This site on a DUF306 domain-containing protein from Vibrio caribbeanicus poses a mixed chemical problem. A loop offers an exposed leucine and open backbone, while the adjoining helix sets acidic and polar side chains among nonpolar ones. A binder, here a nanobody, must cover the greasy parts while satisfying the polar ones.

Target sequence: MKNSFWISALLGLLPSLCIGQSFEQADQPAVHDVALGNWLLHTIDEHSPYGEPTLIITHDNVYGHTGCNRLFTAIRSFEAGQWDIHALNMTEKLCTAALSNQEEKLILGFEANPNITINAAKNVLTFSTHQTTLIYHRVN

Starting nanobody: EVQLVESGGGLVQTGDSLRLSCAASGSDFSESVFAWFRQAPGKQRELVARVNSLGFTLYADFAKVRFTISRDTAKQTVYLQMSSLRPEDTAVYYCAVVVGDDQYWGQGTQVTVSS

Predicted structure:
Amino acid sequence: MKNSFWISALLGLLPSLCIGQSFEQADQPAVHDVALGNWLLHTIDEHSPYGEPTLIITHDNVYGHTGCNRLFTAIRSFEAGQWDIHALNMTEKLCTAALSNQEEKLILGFEANPNITINAAKNVLTFSTHQTTLIYHRVN
Amino acid sequence: EVQLVESGGGLVQTGDSLRLSCAASGSDFSESVFAWFRQAPGKQRELVARVNSLGFTLYADFAKVRFTISRDTAKQTVYLQMSSLRPEDTAVYYCAVVVGDDQYWGQGTQVTVSS
């Protein structure tokens, strides 16, 4: 029987056995590594987006199109399904009210400490905050 | 017909504050996006800030610390509060609004910041 385990609980009383991961089990793949690539926005809060917004995630950077403006930023860290990004750099078009409002929801979804997950098939990328859920589908 | 009337520009000293106003009329603005742009001599027009009808704001990097956009929906007026003004803030400041697919612009108000 294996003796290794890992601990995730903070409050000092262990459940004595552990809430832990076995050491011989590989850590789950980093979300950042699985998230690399090209993504097409599928829904914002269960509604179809205007235009064809995109997202490209690399090791160091995020690039996107909101349907209105292009955005880009550098990634400071992307660990445990949470990313820390620099301020978004964006082009400065003034688009329709619908596209501008959509753009703001995307910005909030990226900057409001989203929980970022990928499904088992590695083709659906989800950003979740208290106010917004963004679902992207992998392309290419 | 949509009309935008800017006011509050003028000549000020470095370090001063100034509040620009943009009074809007001629449409239902309940779903609109208001913005301030500026254009310095010899430069391209650039976004300063924008605000939607729910109060969400977006600022250019140079504006994030020193400028505040706000809107008063009862008065249909949008403001730009500018603080710690510098000579490089010298520009014509334009109010803009998007209603549906249509974009409208004011005539602009001059802000000049002297050393």

All structures and outcomes here are computed predictions, and none is measured. Numbering is sequential along each chain, with no antibody scheme. Every substitution is made in the binder, on the current lead, which at first is the starting nanobody.

## Position 98

What does V to L at position 98, in CDR3, do?

Result: Predicted binding is reduced. Valine rests against target L94, C95, T96 and A97, whereas the leucine variant cannot be placed reliably. The longer side chain may not fit there.

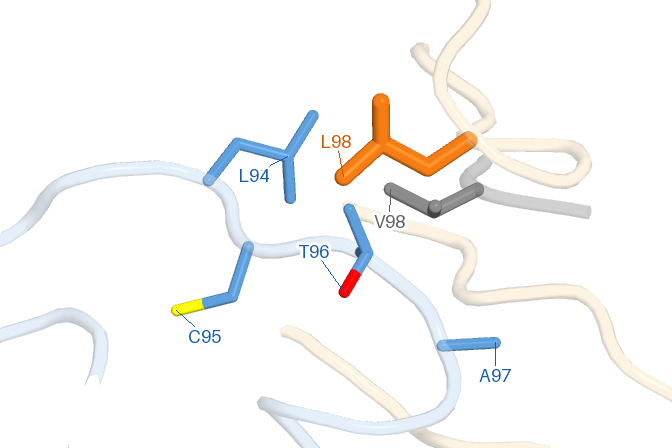
V to L at position 98 near target L94, C95, T96 and A97, with the old side chain gray, the new orange and the target blue. Only one of the repeated predictions is pictured each time, with dashes for its possible hydrogen bonds; only those that persist from model to model count as bonds in the text.

## Position 103

How does Q to Y at position 103, in CDR3, fare?

Result: The modelled interface deteriorates. Glutamine touches target L94 and hydrogen-bonds to its backbone. Tyrosine yields no dependable pose, perhaps because a rigid ring cannot reproduce that geometry.

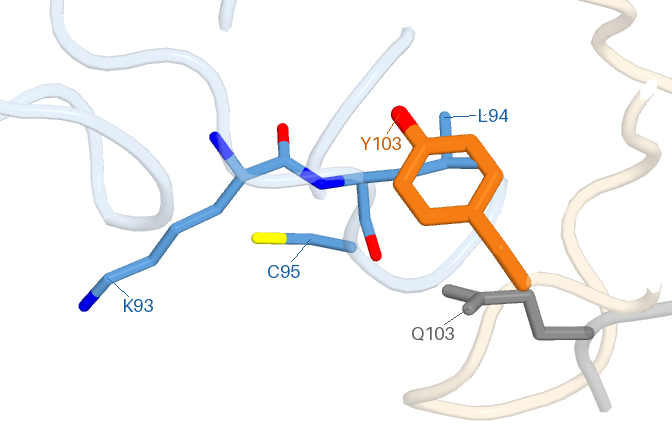
Q to Y at position 103, overlaid on the earlier pose near target K93, L94 and C95.

## Position 54

What follows from L to E at position 54, in CDR2?

Result: Predicted binding is improved, and this variant becomes the current lead. Neither residue touches the target consistently, so contacts do not explain the gain.

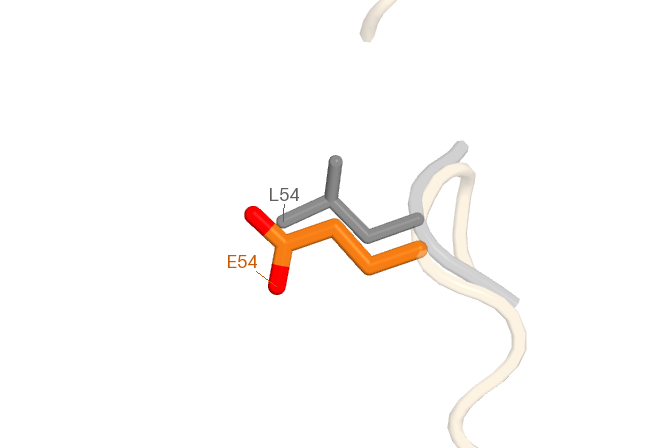
L to E at position 54, with no target residue nearby.

## Position 101

Does D to L at position 101, in CDR3, matter?

Result: It is predicted to weaken binding. Both residues lie against target T96, leaving the cause unclear.

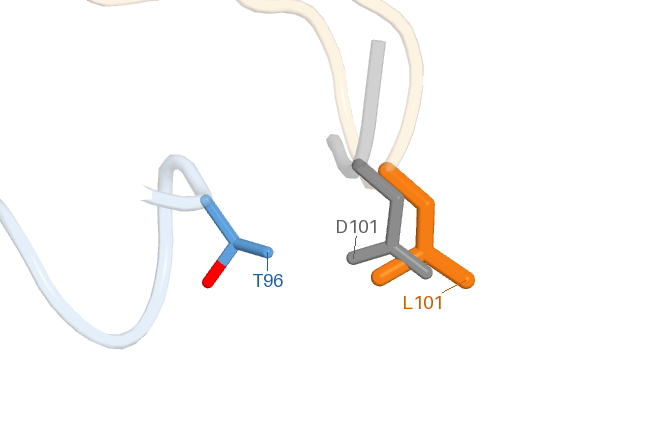
D to L at position 101 beside target T96.

## Position 96

What about A to L at position 96, in CDR3?

Result: The modelled interface deteriorates sharply. Alanine only grazes target L94, and with leucine no convincing complex forms. A light contact need not mean spare room.

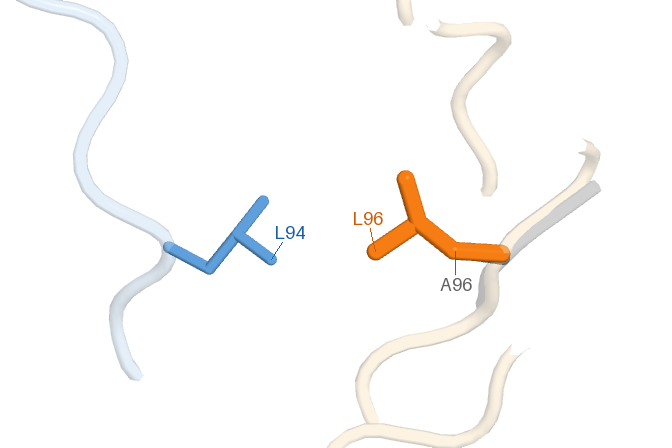
A to L at position 96 beside target L94.

## Position 52

What does N to Y at position 52, in CDR2, change?

Result: Predicted binding is essentially unchanged, and asparagine stays. Its hydrogen bond to target E104 gives way to one from tyrosine to E103, with the ring against S100, E103 and E104. Binder R50 trades a salt bridge with target E104 for bonds to the E92 and K93 backbone, and binder F37 leaves target L94. Gains and losses plausibly cancel.

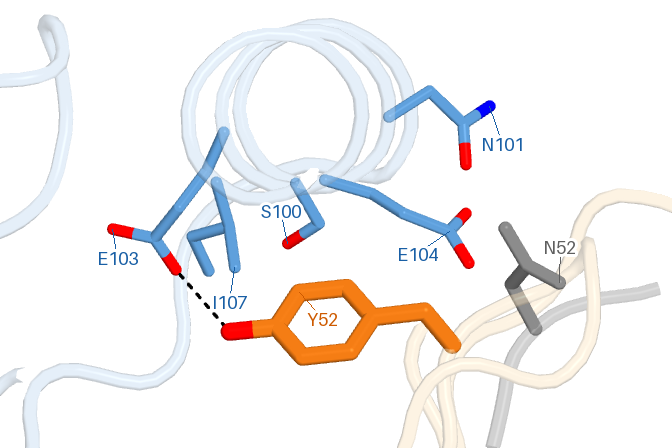
N to Y at position 52 near target S100, E103 and E104.

## Positions 98 and 103

How do V to A at position 98 and Q to P at position 103 fare together?

Result: The pair is predicted to weaken binding. Alanine keeps target L94 but misses T96 and A97, while proline cannot hydrogen-bond to the L94 backbone. Binder G100 also loses its backbone bond to target A97. Either substitution could be responsible.

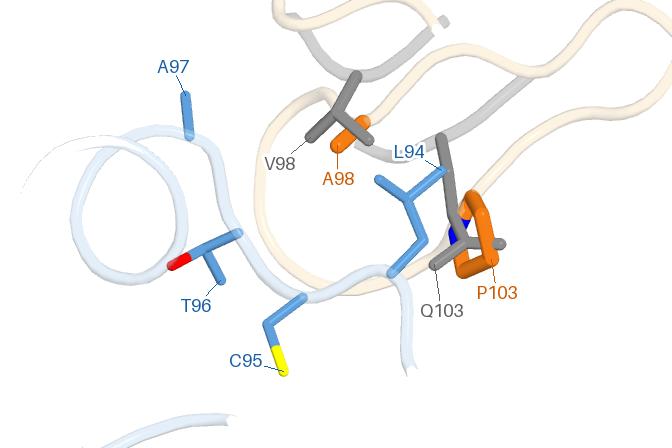
V to A at position 98 and Q to P at position 103 near target L94, T96 and A97.

## Position 98

What happens with V to P at position 98?

Result: Predicted binding is greatly reduced. Valine's packing against target L94, T96 and A97 gives way to an uncertain pose. Proline may distort the backbone, and the substitutions so far suggest that valine's particular shape matters.

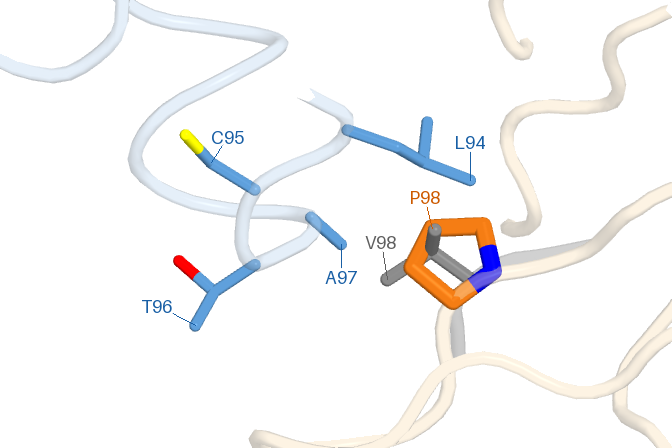
V to P at position 98, overlaid on the earlier pose near target L94, T96 and A97.

## Position 52

How does N to S at position 52 fare?

Result: The modelled interface improves, and serine joins the current lead. It keeps the hydrogen bond to target E104 without asparagine's packing there. A compact hydroxyl may make that bond more comfortably.

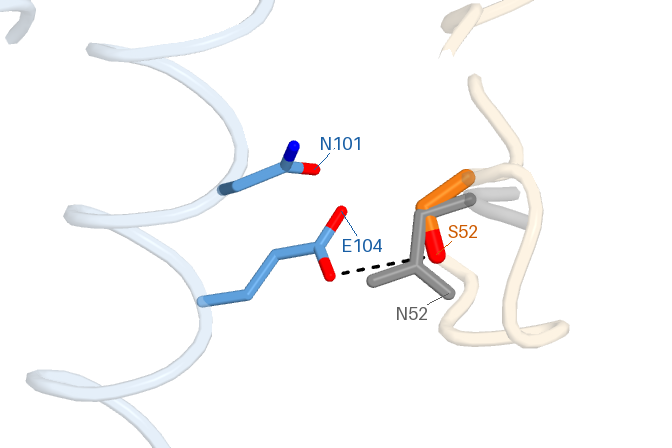
N to S at position 52 near target N101 and E104.

## Positions 50 and 56

What do R to K at position 50 and F to H at position 56 do in CDR2?

Result: They are predicted to weaken binding greatly, and the pose becomes unreliable. Arginine forms a salt bridge with target E103, and phenylalanine covers target E104, I107 and L108. Lysine is shorter and histidine more polar, but their effects cannot be separated.

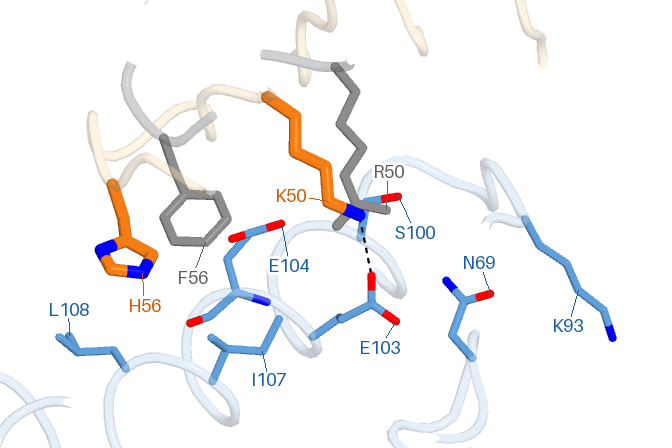
R to K at position 50 and F to H at position 56 near target E103, E104, I107 and L108.

## Position 99

Does V to A at position 99, in CDR3, matter?

Result: Predicted binding is reduced. Neither side chain makes a lasting contact, but binder G100 and D101 lose target A97 and T96 respectively, while binder V98 gains target C95. Valine may help shape the loop.

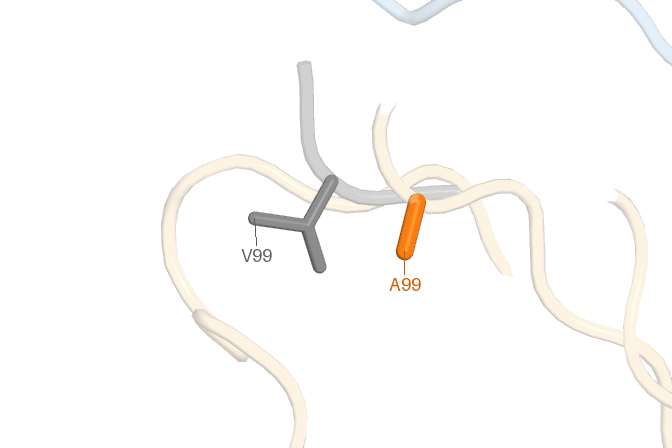
V to A at position 99, with no target residue nearby.

## Positions 100 and 103

What follows from G to H at position 100 with Q to L at position 103?

Result: The modelled interface deteriorates severely. Histidine loses glycine's backbone bond to target A97. Leucine merely brushes target L94 and lacks glutamine's hydrogen-bonding amide. Either loss could contribute.

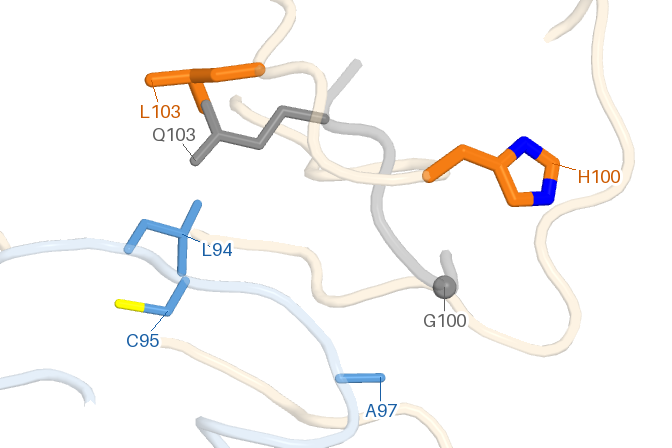
G to H at position 100 and Q to L at position 103 near target L94, C95 and A97.

## Position 53

What does S to D at position 53, in CDR2, do?

Result: It is predicted to strengthen binding and is carried forward. Serine has no regular partner, whereas aspartate hydrogen-bonds to target N101, whose amide suits a carboxylate. Binder S52 switches from target E104 to N101, and binder V33 and R50 reach target L94. These gains apparently outweigh losing the binder's G100 bond to target A97 and its F56 contact with target L108.

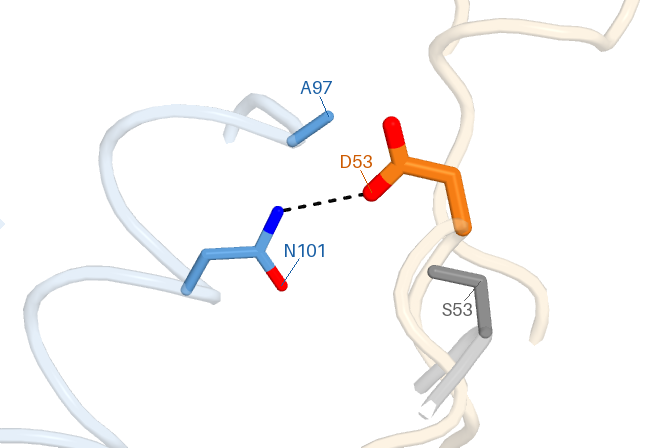
S to D at position 53 near target A97 and N101.

## Position 56

What about F to Y at position 56?

Result: Predicted binding is about the same, so the current lead stands. Both rings lie against target N101 and E104. Tyrosine also reaches target L108, without evident benefit.

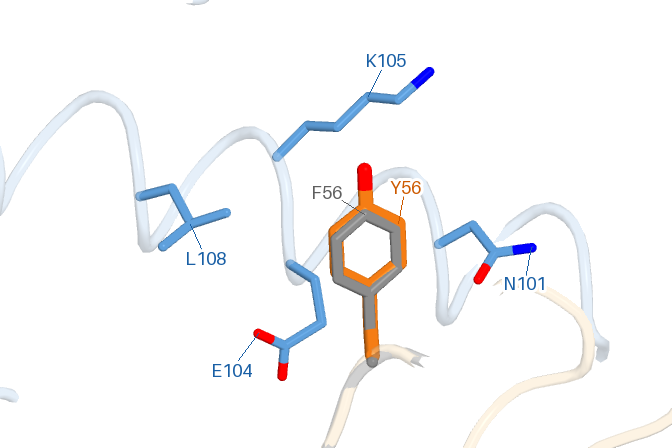
F to Y at position 56 near target N101, E104 and L108.

## Position 50

How does R to Q at position 50 fare?

Result: Predicted binding is sharply reduced. Arginine touches target L94 and forms salt bridges with E103 and E104, while neutral glutamine gives no trustworthy pose. Lost charge pairing is a likely cause, although reach may also matter.

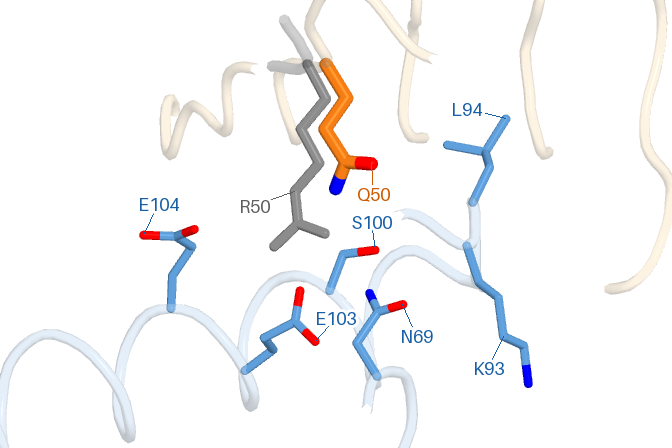
R to Q at position 50 near target L94, E103 and E104.

## Positions 50 and 52

What happens with R to K at position 50 and S to D at position 52?

Result: The modelled interface deteriorates greatly. An unsettled pose replaces arginine's salt bridges and serine's bond to target N101. Lysine may pair less well, or the target's glutamates may repel aspartate, but neither substitution is tested alone.

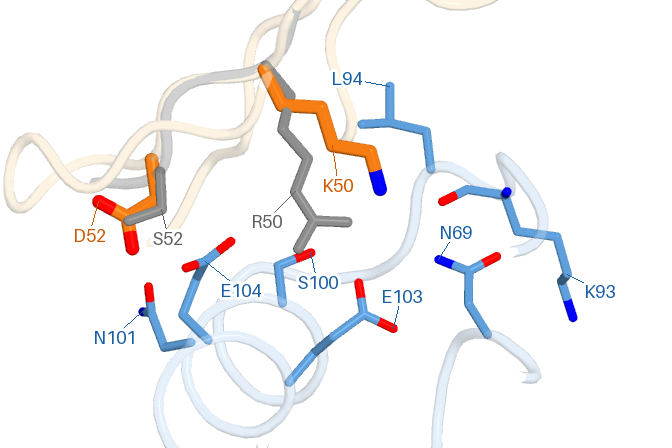
R to K at position 50 and S to D at position 52, overlaid on the earlier pose near target N101, E103 and E104.

## Positions 52 and 56

What do S to T at position 52 and F to Y at position 56 do together?

Result: Predicted binding is improved, and both are kept. Threonine retains the hydrogen bond to target N101 and adds packing against S100 and N101. Tyrosine again reaches target L108, while binder R50 leaves target L94. Since tyrosine alone changes little, threonine probably supplies the gain, by itself or together with the ring.

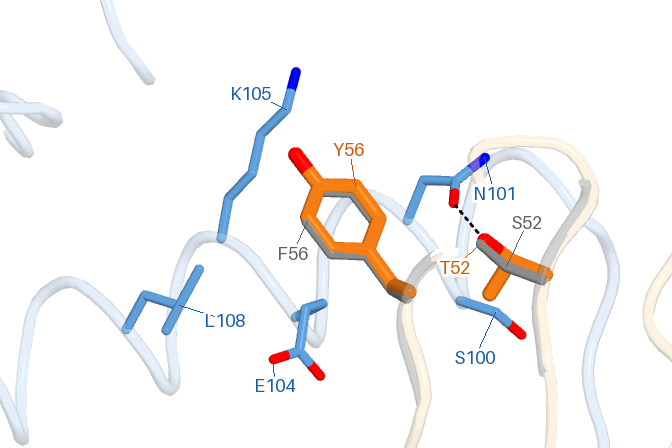
S to T at position 52 and F to Y at position 56 near target S100, N101, E104 and L108.

## What the target wants

This last variant is the best overall. It carries T52, D53, E54 and Y56, and its confidently modelled interface is greatly improved over the start.

Final nanobody: EVQLVESGGGLVQTGDSLRLSCAASGSDFSESVFAWFRQAPGKQRELVARVTDEGYTLYADFAKVRFTISRDTAKQTVYLQMSSLRPEDTAVYYCAVVVGDDQYWGQGTQVTVSS

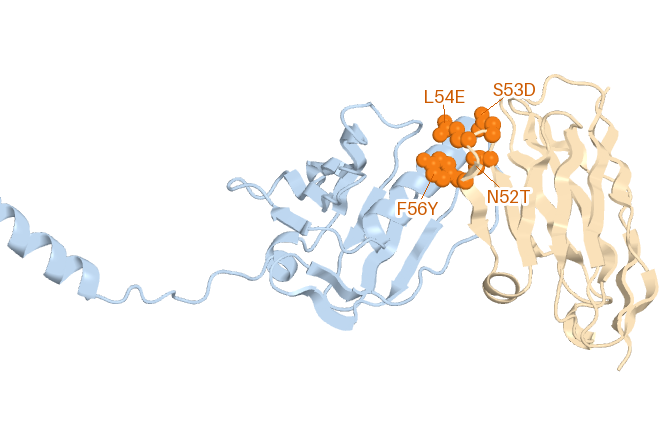
The final complex, with the target pale blue, the binder pale orange and substituted side chains as orange spheres.

The predictions favor a nonpolar cradle for target L94, built from binder V33, A35, F37 and V98. Binder Q103 hydrogen-bonds to that leucine's backbone, and binder L47 makes a backbone hydrogen bond with target E92.

Along the helix, they favor arginine at binder position 50 opposite target E103, and an aromatic ring at 56 over target E104 and L108. Target N101 is best served by a small hydroxyl residue at binder position 52 and acidic residues at 53 and 54, all of which hydrogen-bond to it in the final model.

They disfavor replacing binder R50, enlarging binder A96, or altering binder V98 or Q103. Every variant with a CDR3 substitution reduces predicted binding, even where the side chain has no lasting contact, so that loop appears best left intact.